User: A histidine sits on a target helix, between a run of prolines and a pair of arginines. What suits a site like that? The target is a C4-type zinc ribbon domain-containing protein from a Verrucomicrobiota bacterium.

Target: MKGILEKLLELQLLEFGGHGDQTSQSQAAALRAIIPPPVLVHYDRFRARGKKGVAVVRNQACGGCHMSVPIGLVSAVMRGEEIQLCENCGRYLCLPPPAEGQAAPAGVPPAARKANKAKALAHAV

Starting 92-residue minibinder: SYLINFVRRNMGSSRFGRNLIRELKRLKRMLERGASKRAIRRRARRLLRAAKRRERIVKRMKARASGRMRRKYRGQVTALIYAKDVFLALID

A model of the two together, with the target as the first chain:
């Protein structure tokens, strides 16, 4: 895995953490600027329903829907070569953090206007 | 171009995958040229239906596969999910 999943988890912590302050909003915007748009589009479909799009795998179960995760999929998550999705609910699967979180300040976040939706989606494609 | 590259990496050897890449490139050009929302939505709806049908097929193949083949089909399912989400966003 190339750190995209870690950035997405960090974004989730900010967006679901109950912190509405400017620092948290700026950090979330910065992460959104560097996460690939198709990854964000899928995550945002969960967020639009008030759901977390990233789930931790524990005891061979998805932390979001609580259904079992096949052992081969757990192995794929552990290898980290590609992003993996829960086969039942579609959430991004990550491992429990073994260490401290990463805190990297991000650059200036681009604020996408409504008129730029088509341009952003063209880039995502 | 992240989606096109992801589809190429994960299903580019299949006829469906190659066709999907062509369709994604067409959608990208349409968006860049400012094609009407109606034209984009109509194409996105057709592609969404095709991706849903293909996802069902690939999930069945995955269920019968093991090892490297199962990992291959899992990658294809993920690519189709990303594609479906982009198509849904274009329809919206």

Model: That histidine, H42, meets the binder's fourth helix. Every structure and binding outcome here is a computed prediction, with no measured affinity behind it.

User: The first round makes K28R and L31F in binder helix 2. K28 touches target V125, and L31 touches A118, L121 and A122. What happens?

Model: Predicted binding is improved, making this the incumbent, the design that further mutations build on. Neither new residue holds a steady target contact. Binder Y2 gains target I4 while other N-terminal contacts disappear, so the contacts leave the gain unexplained.

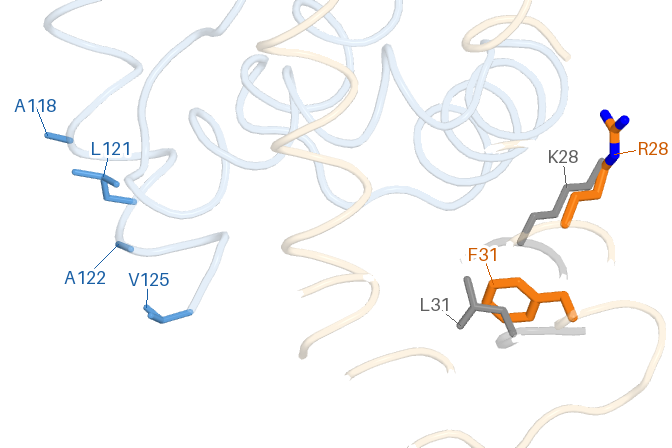
K28R and L31F near target A118, L121, A122 and V125, with old side chains gray, new ones orange and target residues blue. The close-ups each come from a single predicted structure, whose polar contacts are dashed; the discussion ignores those that don't recur across predictions.

User: What about Y82F in helix 4, where tyrosine lies against target V39, H42 and Y92?

Model: It is predicted to stabilize the complex greatly, and is kept. The phenylalanine meets target H42, I83 and Y92. Removing the hydroxyl probably spares the cost of burying a polar group.

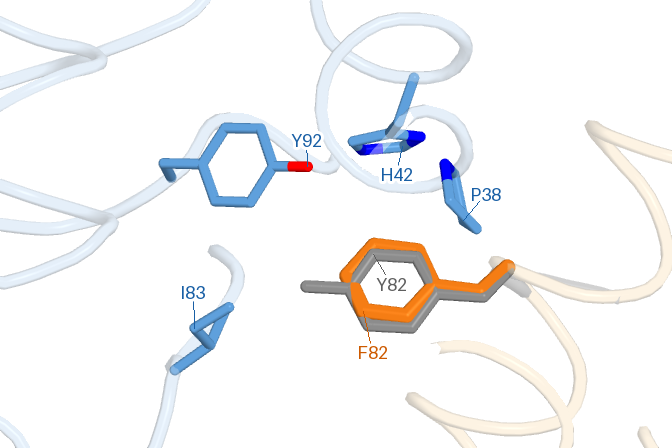
Y82F with target P38, H42, I83 and Y92, the old binder overlaid on the new pose.

User: And R70K with D85L, in the same helix? R70 has no lasting contact; D85 hydrogen-bonds to target H42 and forms a salt bridge with R45.

Model: Predicted binding is improved, and both join the incumbent. The pose shifts, and the leucine nestles among target P38, V39, H42, L85 and Y92, while binder K70 stays unengaged. Covering that largely nonpolar patch is the likely benefit, though this round isolates neither mutation.

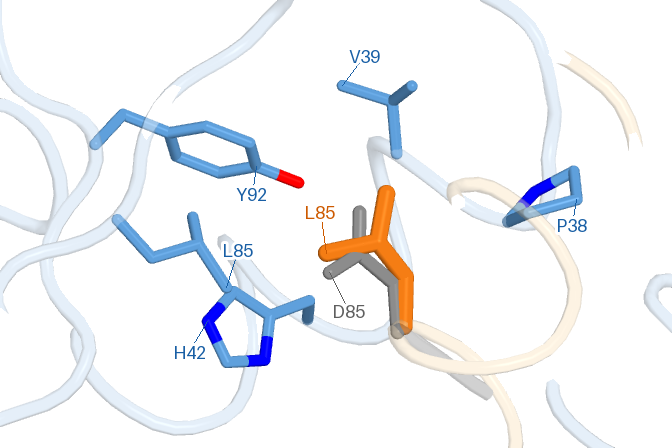
D85L with target P38, V39, H42, L85 and Y92, the old binder overlaid on the new pose.

User: Suppose L85F replaces that leucine, alongside Y2W in helix 1. Y2 touches target P36, P37, P38 and A124, and shares a backbone hydrogen bond with H123.

Model: The pair is predicted to destabilize the complex, so the incumbent stays. Tryptophan keeps only the prolines, phenylalanine keeps leucine's partners, and salt bridges to target E81 and E82 are lost. Extra bulk may disturb the fit.

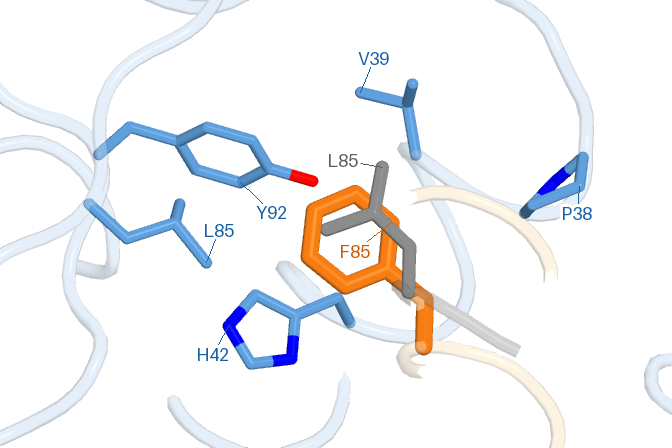
L85F among target P38, V39, H42, L85 and Y92.

User: What if L85F comes with D92E? The binder's terminal D92 forms salt bridges with target R45, R49 and K117.

Model: Predicted binding is reduced. Phenylalanine again meets the same patch, while glutamate misses K117. The two rounds suggest that the ring fits less well than leucine, without proving it.

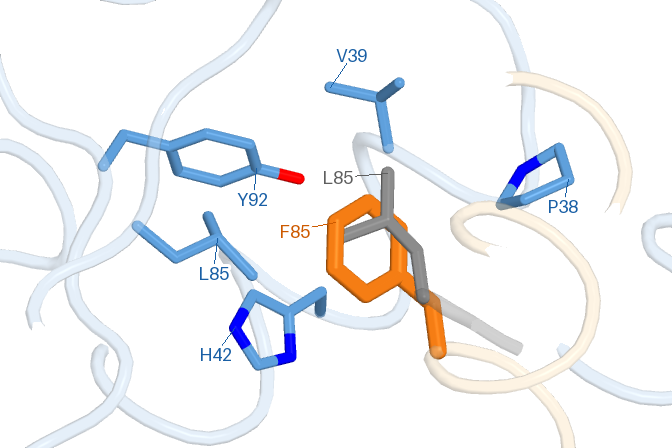
L85F beside target P38, V39, H42, L85 and Y92.

User: How do I81E and F82M fare in helix 4? I81 touches target M1 and I83, and F82 now rests on P36, P38 and V39.

Model: They are predicted to destabilize the complex. Glutamate hydrogen-bonds to the target's I83 backbone but sits near its E82, and methionine loses V39. Charge repulsion and thinner packing could both contribute.

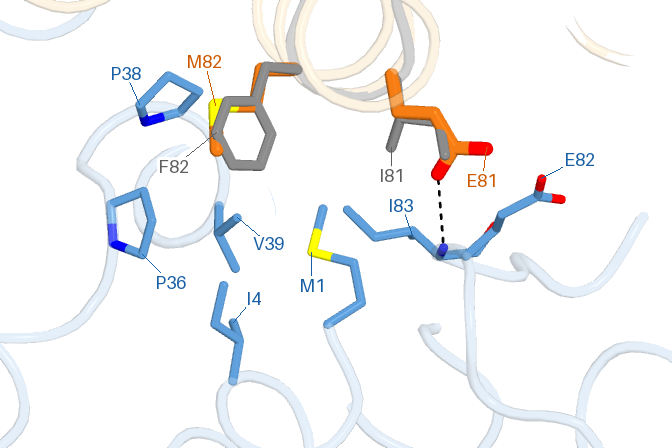
I81E and F82M with target M1, I4, P36, P38, V39, E82 and I83.

User: What about Y2R with L3I? Y2 covers the target's prolines, and L3 makes backbone hydrogen bonds with target A124 and V125.

Model: Predicted binding is sharply reduced. Neither replacement stays in steady contact, and binder I4 loses its backbone bond to V125. The N-terminus appears to release the target's tail.

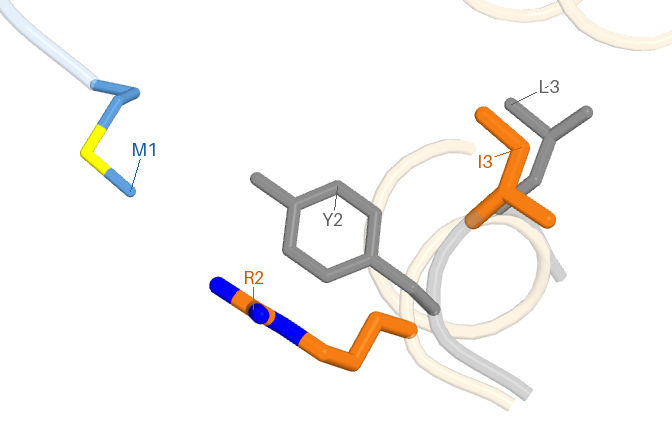
Y2R and L3I with target M1, the old binder overlaid on the new pose.

User: And K62R with D92Q? K62, in helix 3, pairs with target E81 and E82, and D92 with R45, R49 and K117.

Model: Predicted binding is essentially unchanged, and the incumbent stays. Arginine retains E82, and glutamine hydrogen-bonds to R45. The lost salt bridges may be worth little, as is common where water competes.

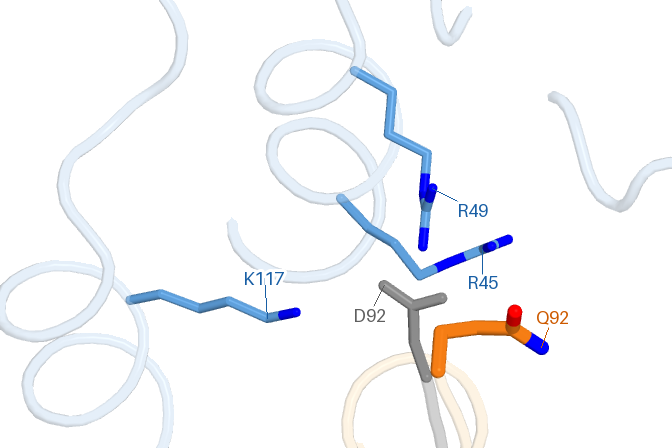
D92Q with target R45, R49 and K117.

User: Another round pairs Y2W, at the prolines, with F31H, where F31 now touches target L121. The result?

Model: Predicted binding stays about level, so neither is kept. Tryptophan holds the prolines, while histidine only grazes target A118 and A122. Y2W thus seems tolerable, pointing to L85F as the liability in their earlier pairing.

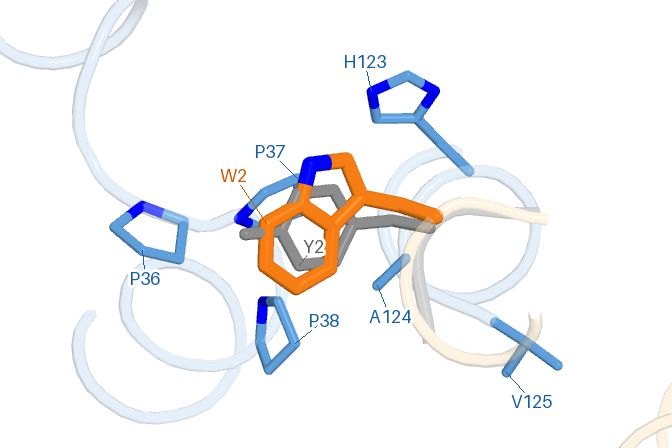
Y2W with target P36, P37, P38, H123, A124 and V125.

User: What of I81F and L90V in helix 4? I81 contacts target M1 and I83, and L90 contacts L121.

Model: They leave predicted binding about unchanged and are not adopted. Phenylalanine meets target I83 and L85, and valine keeps L121. Both positions seem to accept other nonpolar shapes.

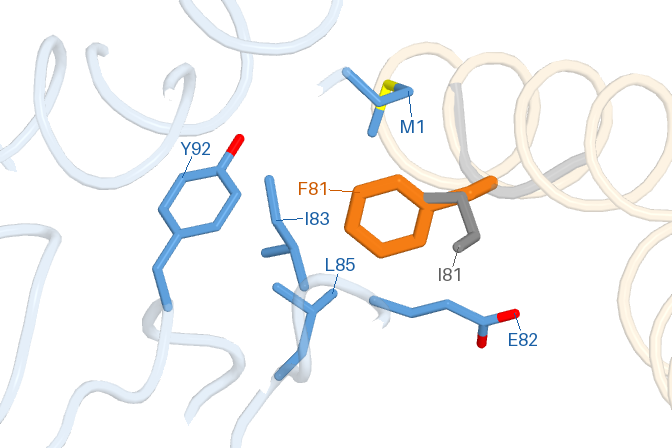
I81F with target M1, E82, I83, L85 and Y92.

User: And L85Q with L90N, replacing the leucines on the target's H42 patch and L121?

Model: This is predicted to destabilize the complex severely. Asparagine still reaches L121, but glutamine loses target P38 and L85. Amides probably shed water here without enough compensation.

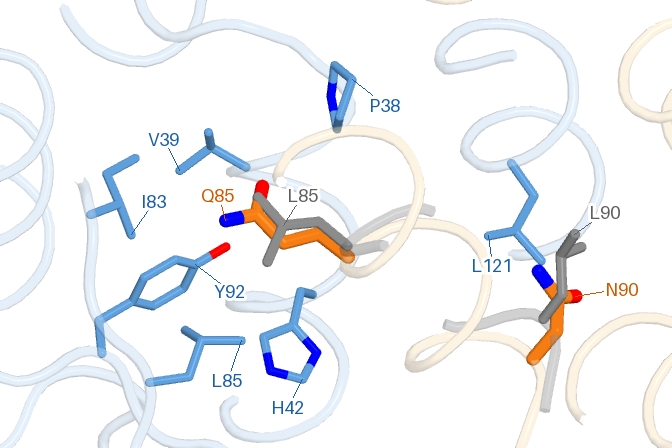
L85Q and L90N with target P38, V39, H42, I83, L85, Y92 and L121.

User: How about S1T and K62E? The backbone of S1 bonds to target H123, and K62 pairs with E81 and E82.

Model: Predicted binding is reduced. Threonine adds a backbone bond to target V125, but glutamate faces target E82 with a like charge. Repulsion is a plausible cause, consistent with arginine being tolerated there.

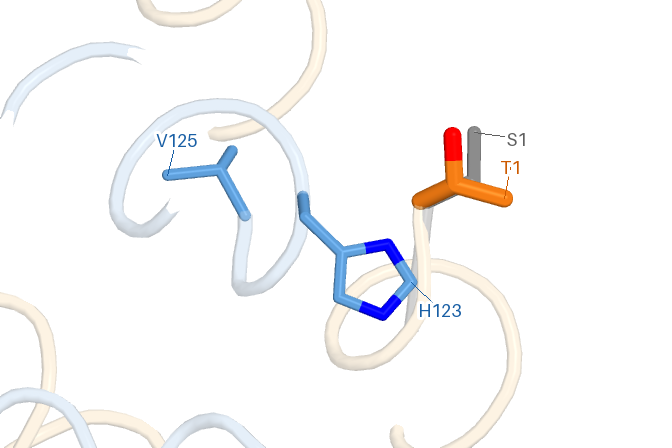
S1T with target H123 and V125.

User: What follows from F82Y with L85Q? F82 lies on target P36, P38 and V39, and the leucine on the H42 patch.

Model: Predicted binding is greatly reduced. Tyrosine keeps those contacts and glutamine hydrogen-bonds to target Y92, but salt bridges to target E82 and K117 are lost elsewhere. The new bond probably cannot repay burying both polar groups.

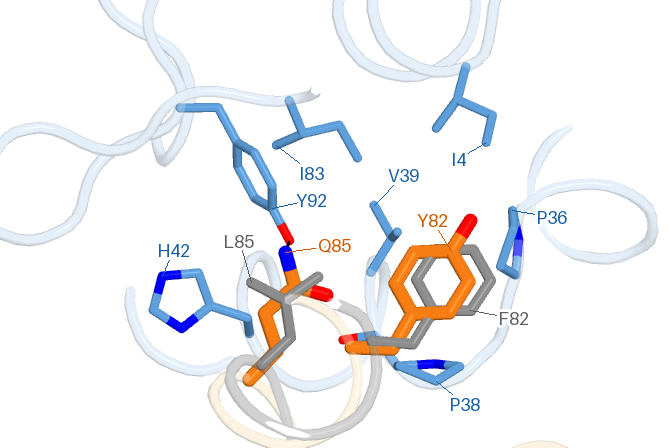
F82Y and L85Q with target I4, P36, P38, V39, H42, I83 and Y92.

User: And L85M on that patch, with L24F in helix 2, where L24 touches target V125?

Model: Together they are predicted to destabilize the complex. Phenylalanine keeps V125, methionine trades target L85 for I83, and binder Y2 loses its backbone bond. Shape may matter as well as hydrophobicity, at either position.

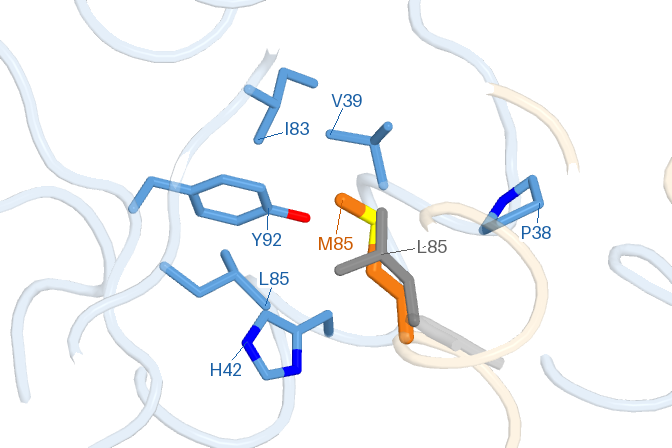
L85M with target P38, V39, H42, I83, L85 and Y92.

User: What about S1N and Y2F? Both old residues bond to the backbone of target H123, and Y2 also touches the prolines and A124.

Model: Predicted binding is reduced. The backbone bonds and proline contacts survive, though phenylalanine loses A124 and binder I81 loses target I83. These small changes offer no clear explanation.

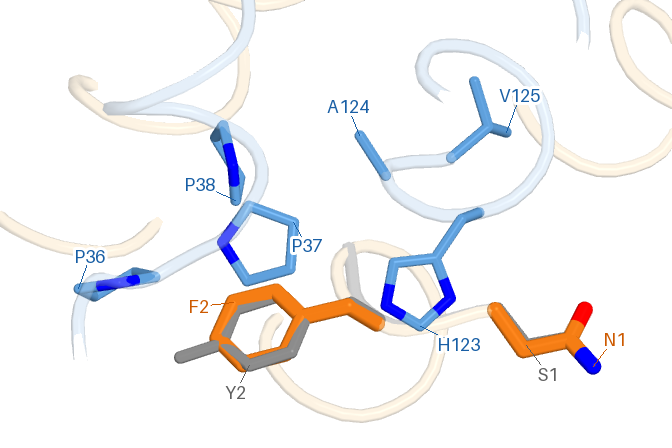
S1N and Y2F with target P36, P37, P38, H123, A124 and V125.

User: What does L85K do alone, given the leucine's contacts with target P38, V39, H42, L85 and Y92?

Model: It is predicted to destabilize the complex greatly. The binder cannot be placed reliably, so its new contacts are unknown. Burying a charge on this patch is probably too costly.

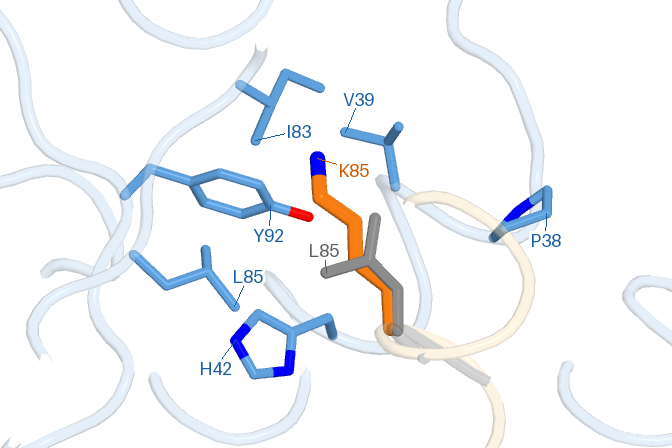
L85K overlaid on the earlier design's pose, with target P38, V39, H42, I83, L85 and Y92.

User: And S1Y with L88W? S1 bonds to target H123, and L88, in helix 4, leans on H42.

Model: Predicted binding is much reduced. Tyrosine merely brushes the target's tail, losing the backbone bond, while tryptophan reaches target H42 and L85. Binder A89 and D92 lose R45 and K117 respectively, suggesting that added bulk unsettles the fit.

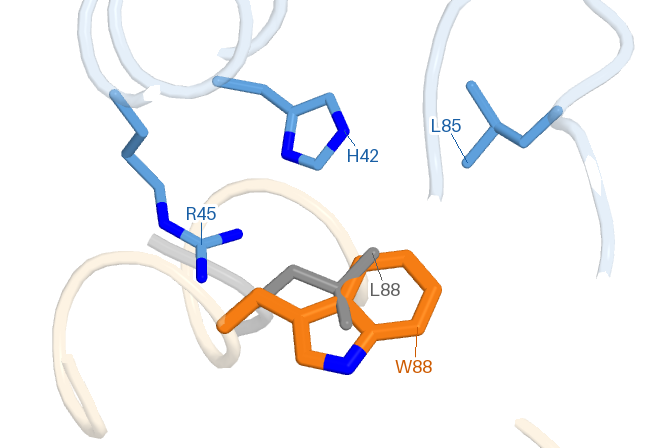
L88W with target H42, R45 and L85.

User: Which design comes out best, and what does this target want?

Model: The incumbent from the third round, carrying K28R, L31F, R70K, Y82F and D85L. Its predicted binding is greatly improved over the start, and its interface is modelled with confidence.

Final design: SYLINFVRRNMGSSRFGRNLIRELKRLRRMFERGASKRAIRRRARRLLRAAKRRERIVKRMKARASGRMKRKYRGQVTALIFAKLVFLALID

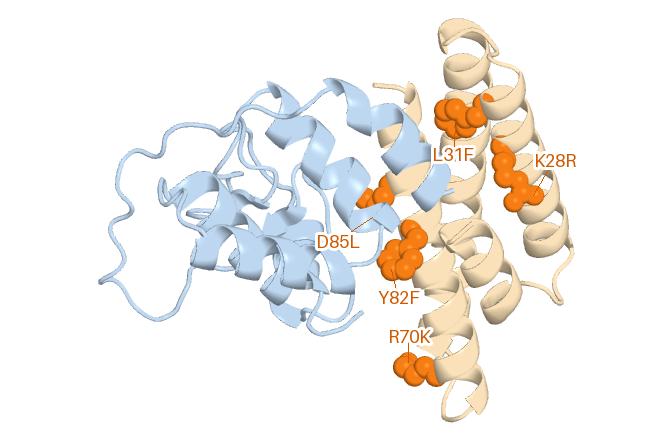
The final complex, target pale blue and binder pale orange, with side chains that differ from the start as orange spheres.

The predictions favor a nonpolar face on binder helix 4: phenylalanine at 82 against target P36, P38 and V39, and leucine at 85 against the patch around H42 and Y92. Only these positions are tested by single mutations, so the remaining advice is less certain.

They also favor nonpolar residues at binder 81 and 90, and an N-terminus whose backbone pairs with the target's tail, with serine at 1 and tyrosine or tryptophan at 2 over the prolines. A positive residue at binder 62 suits target E81 and E82, whereas the charge at binder 92 seems dispensable.

They disfavor polar or charged groups at binder 82 and 85, phenylalanine or methionine at 85, acids near target E82, and probably arginine at binder 2 or large rings at 1 and 88.